# Side-chain swaps in a minibinder against a Leptospira TetR-family regulator

The target is a TetR-family transcriptional regulator from Leptospira.

Target sequence: MGEKGEKSRDRMVRAMAEALETRGYSGTGLNDIVEASGAPKGSIYFHFPGGKEELATEALSSSGEEMGEFFQRVLKNSKSAANGIENILQSLETKLIASNFSKGCPISTTANETASEDGAVNEICQNIFKNWNAKLELFLRNSGYGKVRARELSLVLLSLMEGAILLSRTSRDVRPLRSAAKAAKQLLNAEE

Starting binder sequence: DKNEIIIKLLFIELALQEMIRDIRRKYGDGDSNPKAKKIIKILQKLLDIVKKLIKKIEKKKKQ

The two are predicted to dock like this:
């Protein structure tokens, strides 16, 4: 695969990743990706013999890894567990404002659409959430929470953050993200 | 404090990445739009500077 093929392939993955943030999996067709990526019409199946499902799986994997790495960088530079979660929520606010509330979480959006059908797309979303939860759990354990509490908090905090993104995007209002930050701080600072 | 500076720089990095993505979505990679190509190039340089600055401050934190 030459450099032009790799550049075209990368454009398709990037176009799909952005579409998953906005229109979601069901709302995105391969013709939309051809048009958005500037790729030749026949080239999608050359790069992705599995079609939309394969392309989406790669886009989700790439997005999930990028998002996870960014959150890890934020957490590593935070003063406490509560500060770290607050900083993550502020970064989500920054992204939502920068996109004029047009972009949601591509993982949860796609997972919601595919949850009724067991398939590769829903499976990759499950794995991404598992990886995010594992990293958050580890961060909390390293912040002094016991194993059971850290696992419980990781699930609650991820749920809260995903819910806050959904509500903020839908209402075009950052107040759900800010309320989530306040609630997370209270949960993390609560006496054991 | 160095942690707070790194966090602010990470938010700037995120915002720059979103700007570049938005321009590419609207105008492609810039080969068909010279103004978009120039703007993306400038934003990419700024993004590289921000990333280098974060790494520099992180190295000083370990010392």
């Amino acid at each position: 695969m030459g450099e032009k093929g790799e550049k075209s392939r990368d454009r398709m993955v990037r176009a799909m990743a952005e579409a998953l943030e906005t229109r979601g999996y069901s709302g995105t067709g391969l013709n939309d990706i051809v048009e958005a990526s500037g790729a030749p019409k026949g080239s999608i199946y050359f790069h992705f013999p599995g079609g939309k499902e394969e392309l989406a799986t790669e886009a989700l994997s790439s997005s999930g890894e990028e998002m996870g790495e960014f959150f890890q960088r934020v957490l590593k530079n935070s003063k406490s567990a509560a500060n770290g979660i607050e900083n993550i929520l502020q970064s989500l606010e920054t992204k939502l404002i920068a996109s004029n509330f047009s972009k949601g979480c591509p993982i949860s959006t796609t997972a919601n659409e595919t949850a009724s059908e067991d398939g590769a797309v829903n499976e990759i979303c499950q794995n991404i959430f598992k990886n995010w939860n594992a990293k958050l759990e580890l961060f909390l354990r390293n912040s002094g929470y016991g194993k059971v509490r850290a696992r419980e908090l990781s699930l609650v905090l991820l749920s809260l953050m995903e819910g806050a993104i959904l509500l903020s995007r839908t209402s075009r209002d950052v107040r759900p993200l800010r309320s989530a930050a306040k609630a997370a701080k209270q949960l993390l600072n609560a006496e054991e | 404090d160095k942690n707070e500076i790194i966090i602010k720089l990470l938010f700037i990095e995120l915002a720059l990445q979103e700007m570049i993505r938005d321009i590419r979505r609207k105008y492609g990679d810039g080969d068909s739009n010279p103004k978009a190509k120039k703007i993306i190039k400038i934003l990419q340089k700024l993004l590289d500077i921000v990333k280098k600055l974060i790494k520099k401050i992180e190295k000083k934190k370990k010392q």

All structures and effects on binding described here are computational predictions, not measurements.

## 1. F11I and E18T

Swapping F11I and E18T into the starting binder is expected to enhance affinity. Both sit in the binder's first helix. F11 lies against target N87, Q90 and S91, whereas the smaller I11 meets Q90, S91 and T94. Binder E18 forms salt bridges with target K95 and K103 but also approaches the like-charged target E21. T18 gives up both the attraction and the repulsion, and rests against target K95, A98 and S99.

Compact, branched side chains may fit this target helix better, although neither swap can be credited alone. Both are carried forward, and this design becomes the current lead.

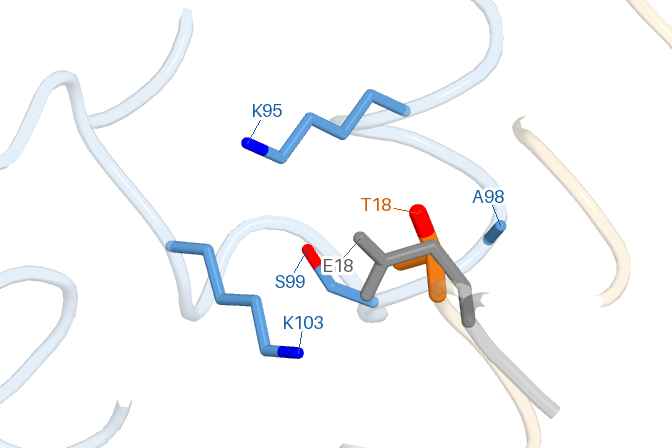
The E18T swap beside target K95, A98, S99 and K103, with the old side chain in gray, the new one in orange and target residues in blue. In every panel, a dashed line is a polar contact in that particular model; only those that persist from model to model count as bonds in the text.

## 2. N3D and T18I

N3D with T18I is expected to reduce affinity relative to the current lead. Each new side chain keeps its predecessor's partners: target N77 for D3, and target K95, A98 and S99 for I18. Elsewhere, some contacts form, while binder L10 loses target F70 and binder L14 loses target K95. That looser packing, the added charge or the loss of threonine's hydroxyl could each contribute. Neither swap is kept.

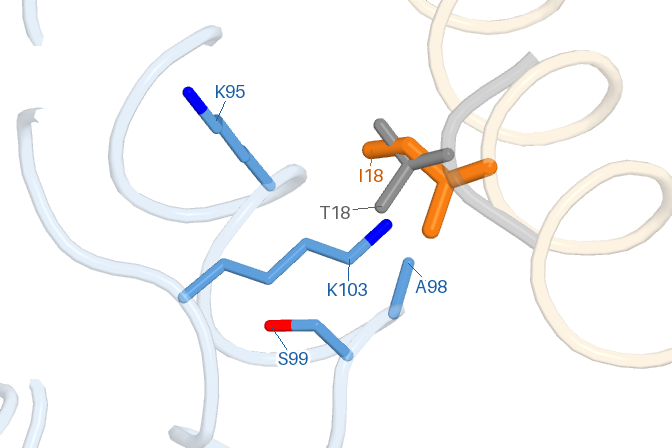
T18I with target K95, A98, S99 and K103.

## 3. A15L and I54E

Lower affinity is expected from A15L and I54E. Binder A15 only grazes target T94 and A98, while L15 presses against T94. In the second helix, E54 turns a marginal contact with target R73 into a salt bridge. However, binder T18 loses target K95 and binder R25 loses target T22. The larger leucine may disturb how the first helix sits, though its effect is not isolated. The current lead stands.

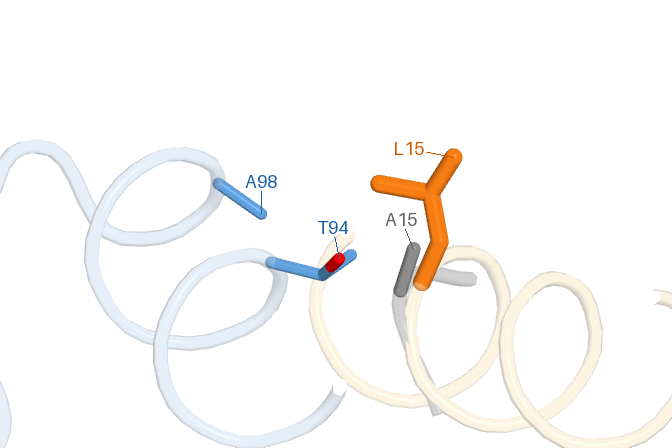
A15L with target T94 and A98.

## 4. N3G and L10D

The pair N3G and L10D is expected to weaken binding. G3 retains little of the contact with target N77. Binder L10 lies against target F70, V74 and R73, whose long side chain also offers nonpolar surface. D10 keeps F70 and forms a salt bridge with R73 but loses V74, and binder E13 loses its own bridge to R73. A short, charged side chain is plausibly a poor substitute for leucine on this greasy patch. Both swaps are dropped.

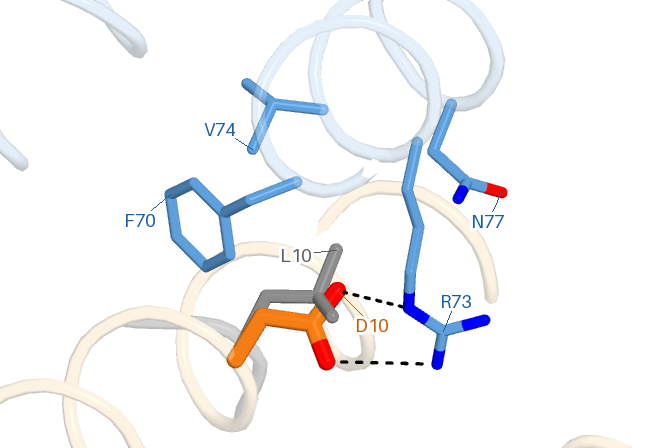
L10D with target F70, R73, V74 and N77.

## 5. E4R and E13M

A large loss of affinity is expected with E4R and E13M. Binder E4 has no steady contact in the current lead, but R4 brings positive charge close to target K79. M13 trades the salt bridge with target R73 for contact with target F70. Binder E58 now pairs with R73, evidently without making up the loss. Both swaps remove an acid near a basic target residue, which suggests a poorer charge match, and neither is retained.

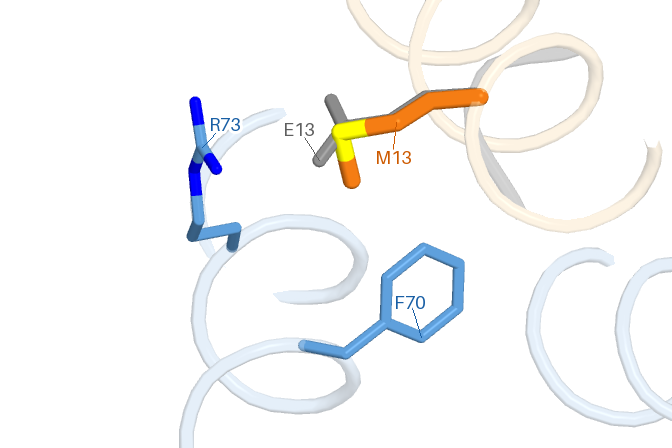
E13M with target F70 and R73.

## 6. I7V and L46K

Together, I7V and L46K are expected to enhance affinity. V7, one methylene group smaller than isoleucine, touches the same target residues, N77 and N87. Position 46, in the binder's second helix, has no steady target contact as either leucine or lysine. The contacts therefore do not explain the gain, and either swap could be responsible. This design becomes the current lead, carrying F11I, E18T, I7V and L46K.

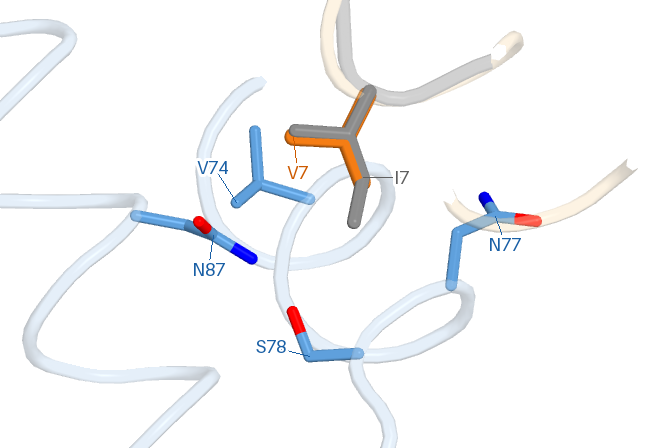
I7V with target V74, N77, S78 and N87.

## 7. N3I and D22T

Affinity is expected to fall with N3I and D22T. I3 still meets target N77 but lacks an amide to match that polar partner. Binder D22 brushes target E18, S99, S102 and K103, and T22 just as lightly touches A98, S99 and K103. These small differences offer no clear cause, and the current lead is unchanged.

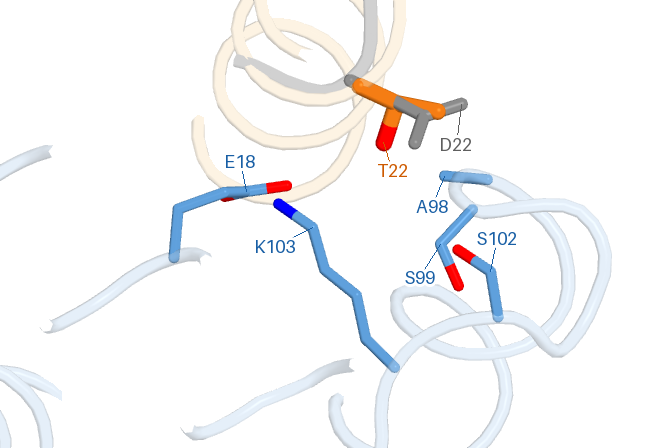
D22T with target E18, A98, S99, S102 and K103.

## 8. N3G and L10D with V7 and K46

Applied to the current lead, N3G and L10D are again expected to reduce affinity. G3 largely withdraws from target N77. D10 pairs with target R73 and loses V74, while binder E13 again gives up its salt bridge. Binder V7 now reaches target V74, but this does not rescue the design. The repeat suggests that a new salt bridge here cannot pay for the interactions it replaces. The swaps are discarded.

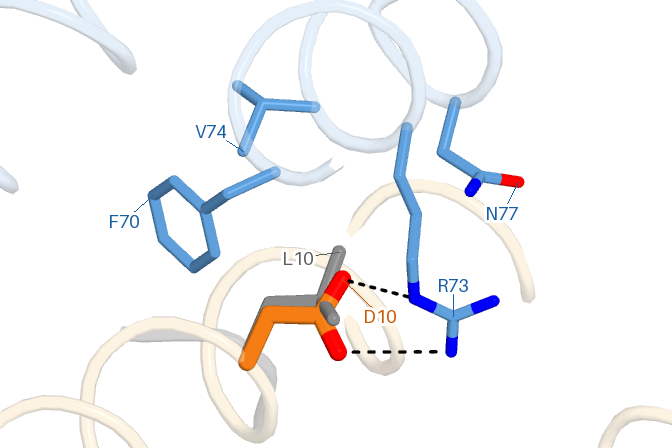
L10D with target F70, R73, V74 and N77.

## 9. D22N and I40L

D22N and I40L are expected to leave affinity about the same. Like the aspartate it replaces, N22 only skims target S99, S102 and K103, and binder position 40 has no steady target contact before or after. Binder R25 exchanges its contact with target T22 for a salt bridge with target E18. A negative charge at binder position 22 thus appears dispensable. The current lead stays.

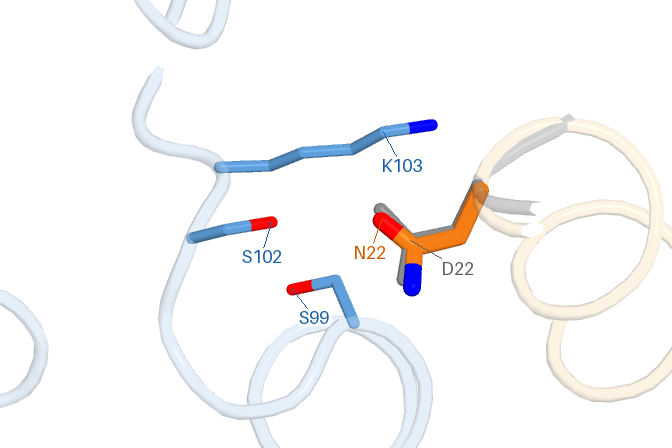
D22N with target S99, S102 and K103.

## 10. A15S and R25M

Little change in affinity is expected from A15S and R25M. S15 remains small and keeps alanine's light contact with target T94 and A98. Binder R25 lies against target T22 and hydrogen-bonds to S102, whereas M25 rests against target E18. Either the arginine's contacts contribute little or the new contact offsets their loss. Neither swap is adopted.

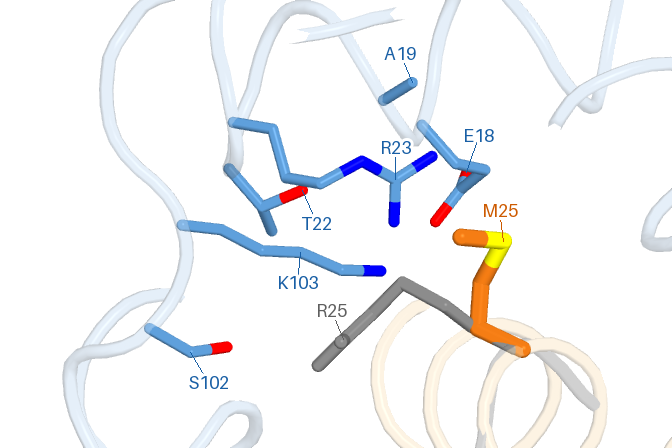
R25M with target E18, A19, T22, R23, S102 and K103.

## 11. N3G and D22N

With N3G and D22N, expected affinity is essentially unchanged. G3 gives up most of the contact with target N77, and N22 stays at the fringe of target S99, S102 and K103. Since glycine is tolerated here, L10D is the likelier cause of the losses in designs 4 and 8. The current lead is retained.

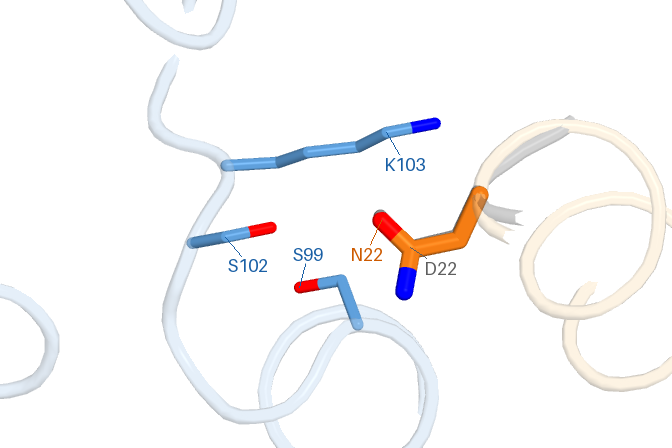
D22N with target S99, S102 and K103.

## 12. N3D and K61E

Introducing N3D and K61E is expected to reduce affinity. D3 stays against target N77, while E61, near the end of the binder's second helix, loses the lysine's hydrogen bond to N77 and hardly reaches it. The lost bond is a plausible cause, but N3D also appears in design 2, another predicted loss, so the aspartate may share responsibility. Both swaps are set aside.

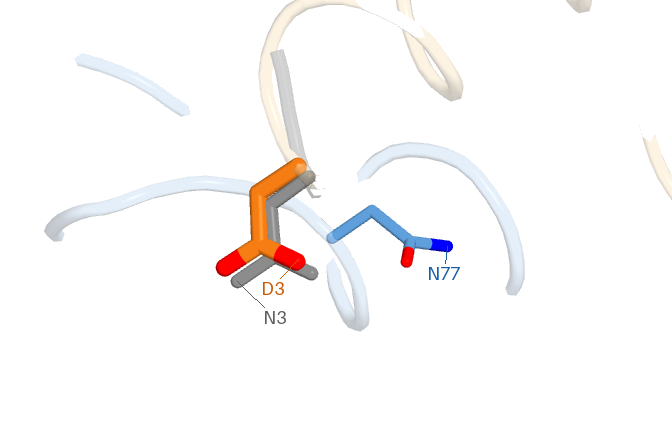
N3D with target N77.

## 13. N3Q and L10N

N3Q combined with L10N is expected to reduce affinity sharply. Q3 preserves the amide and the contact with target N77. N10, however, loses leucine's close fit against target F70, R73 and V74, and makes only faint contact with F70, R73 and N77. The salt bridge between binder E13 and target R73 also disappears.

Although position 3 changes too, the result agrees with the L10D designs: position 10 seems to need nonpolar bulk, and even a neutral polar residue serves poorly. The current lead stands.

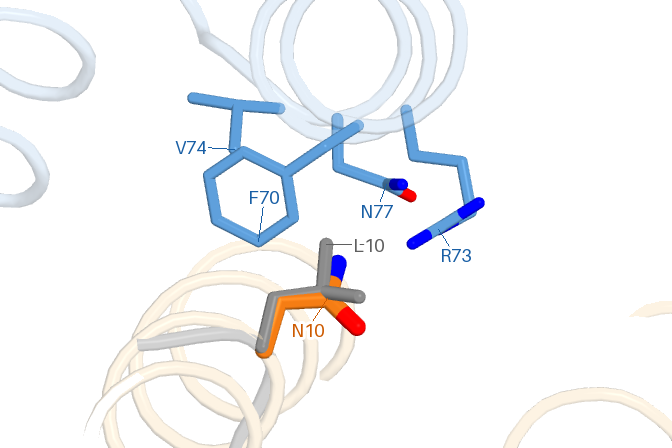
L10N with target F70, R73, V74 and N77.

## 14. N3G and R24K

No appreciable shift in affinity is expected for N3G and R24K. G3 again makes minimal contact with target N77. Binder position 24 keeps its positive charge and has no steady target partner with either residue. This supports the view that the N3 side chain is dispensable, even though some replacements may be unfavorable. The swaps are not carried forward.

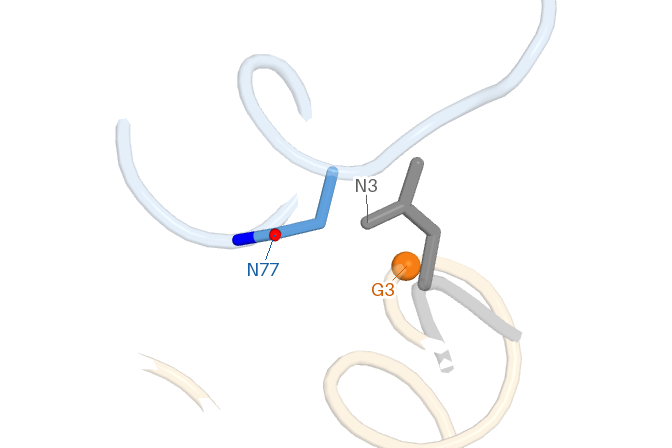
N3G with target N77.

## 15. E4V and L14A

E4V and L14A are expected to lower affinity substantially. In the current lead, binder E4 forms a salt bridge with target K79, which V4 cannot make, although binder D1 takes up that pairing. Binder L14 spans target F70, S91 and K95, whereas A14 reaches only F70. Binder L10 also loses F70, and binder R25 loses target T22 and S102.

Shortening L14 probably leaves a gap in the middle of the interface and unsettles neighboring contacts, but a contribution from E4V cannot be excluded. Neither swap is kept.

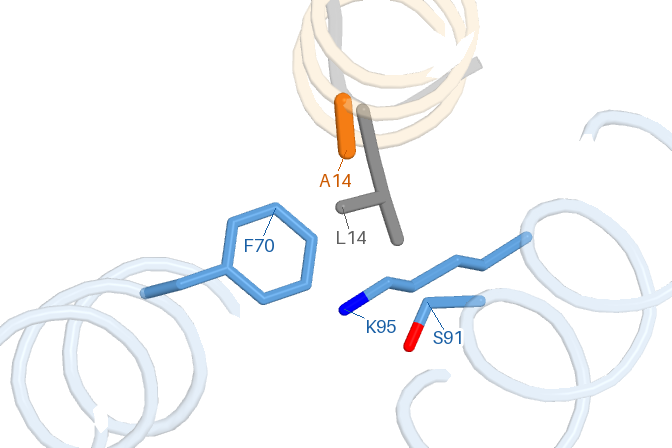
L14A with target F70, S91 and K95.

## The final design

Design 6 is the best overall, with I7V, F11I, E18T and L46K. Its interface is predicted with confidence, and it is expected to bind far more strongly than the starting binder.

Final binder sequence: DKNEIIVKLLIIELALQTMIRDIRRKYGDGDSNPKAKKIIKILQKKLDIVKKLIKKIEKKKKQ

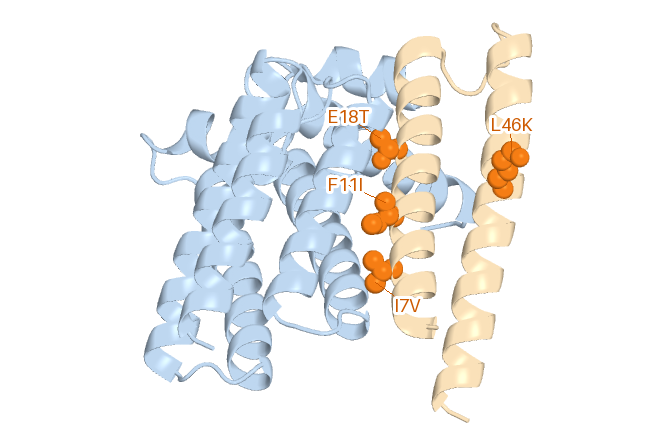
The whole final complex, with the target in pale blue, the binder in pale orange and side chains that differ from the start as orange spheres.

## What this target wants from a binder

The predictions favor an interface carried by one face of the binder's first helix, though paired swaps make each position's role an inference. At its center are leucines at 10 and 14, covering target F70, R73, V74, S91 and K95. Compact, branched residues flank them: V7 against target N77 and N87, I11 against Q90, S91 and T94, and T18 against K95, A98 and S99.

Around this core, the predictions favor acids at binder positions 4 and 13, facing target K79 and R73, and a hydrogen-bond donor at 61 for target N77. Binder R21 also pairs with target E66, but is never varied. Alanine or serine suits position 15, and G3, N22, K24, M25 and L40 appear tolerated.

The predictions argue most against polar residues at binder position 10, a shortened side chain at 14, and removing the acids at 4 and 13. More tentatively, they disfavor added bulk at 15 or 18, aspartate or isoleucine at 3, threonine at 22, and glutamate at 54 or 61. They give no support to trading the central nonpolar packing for a new salt bridge.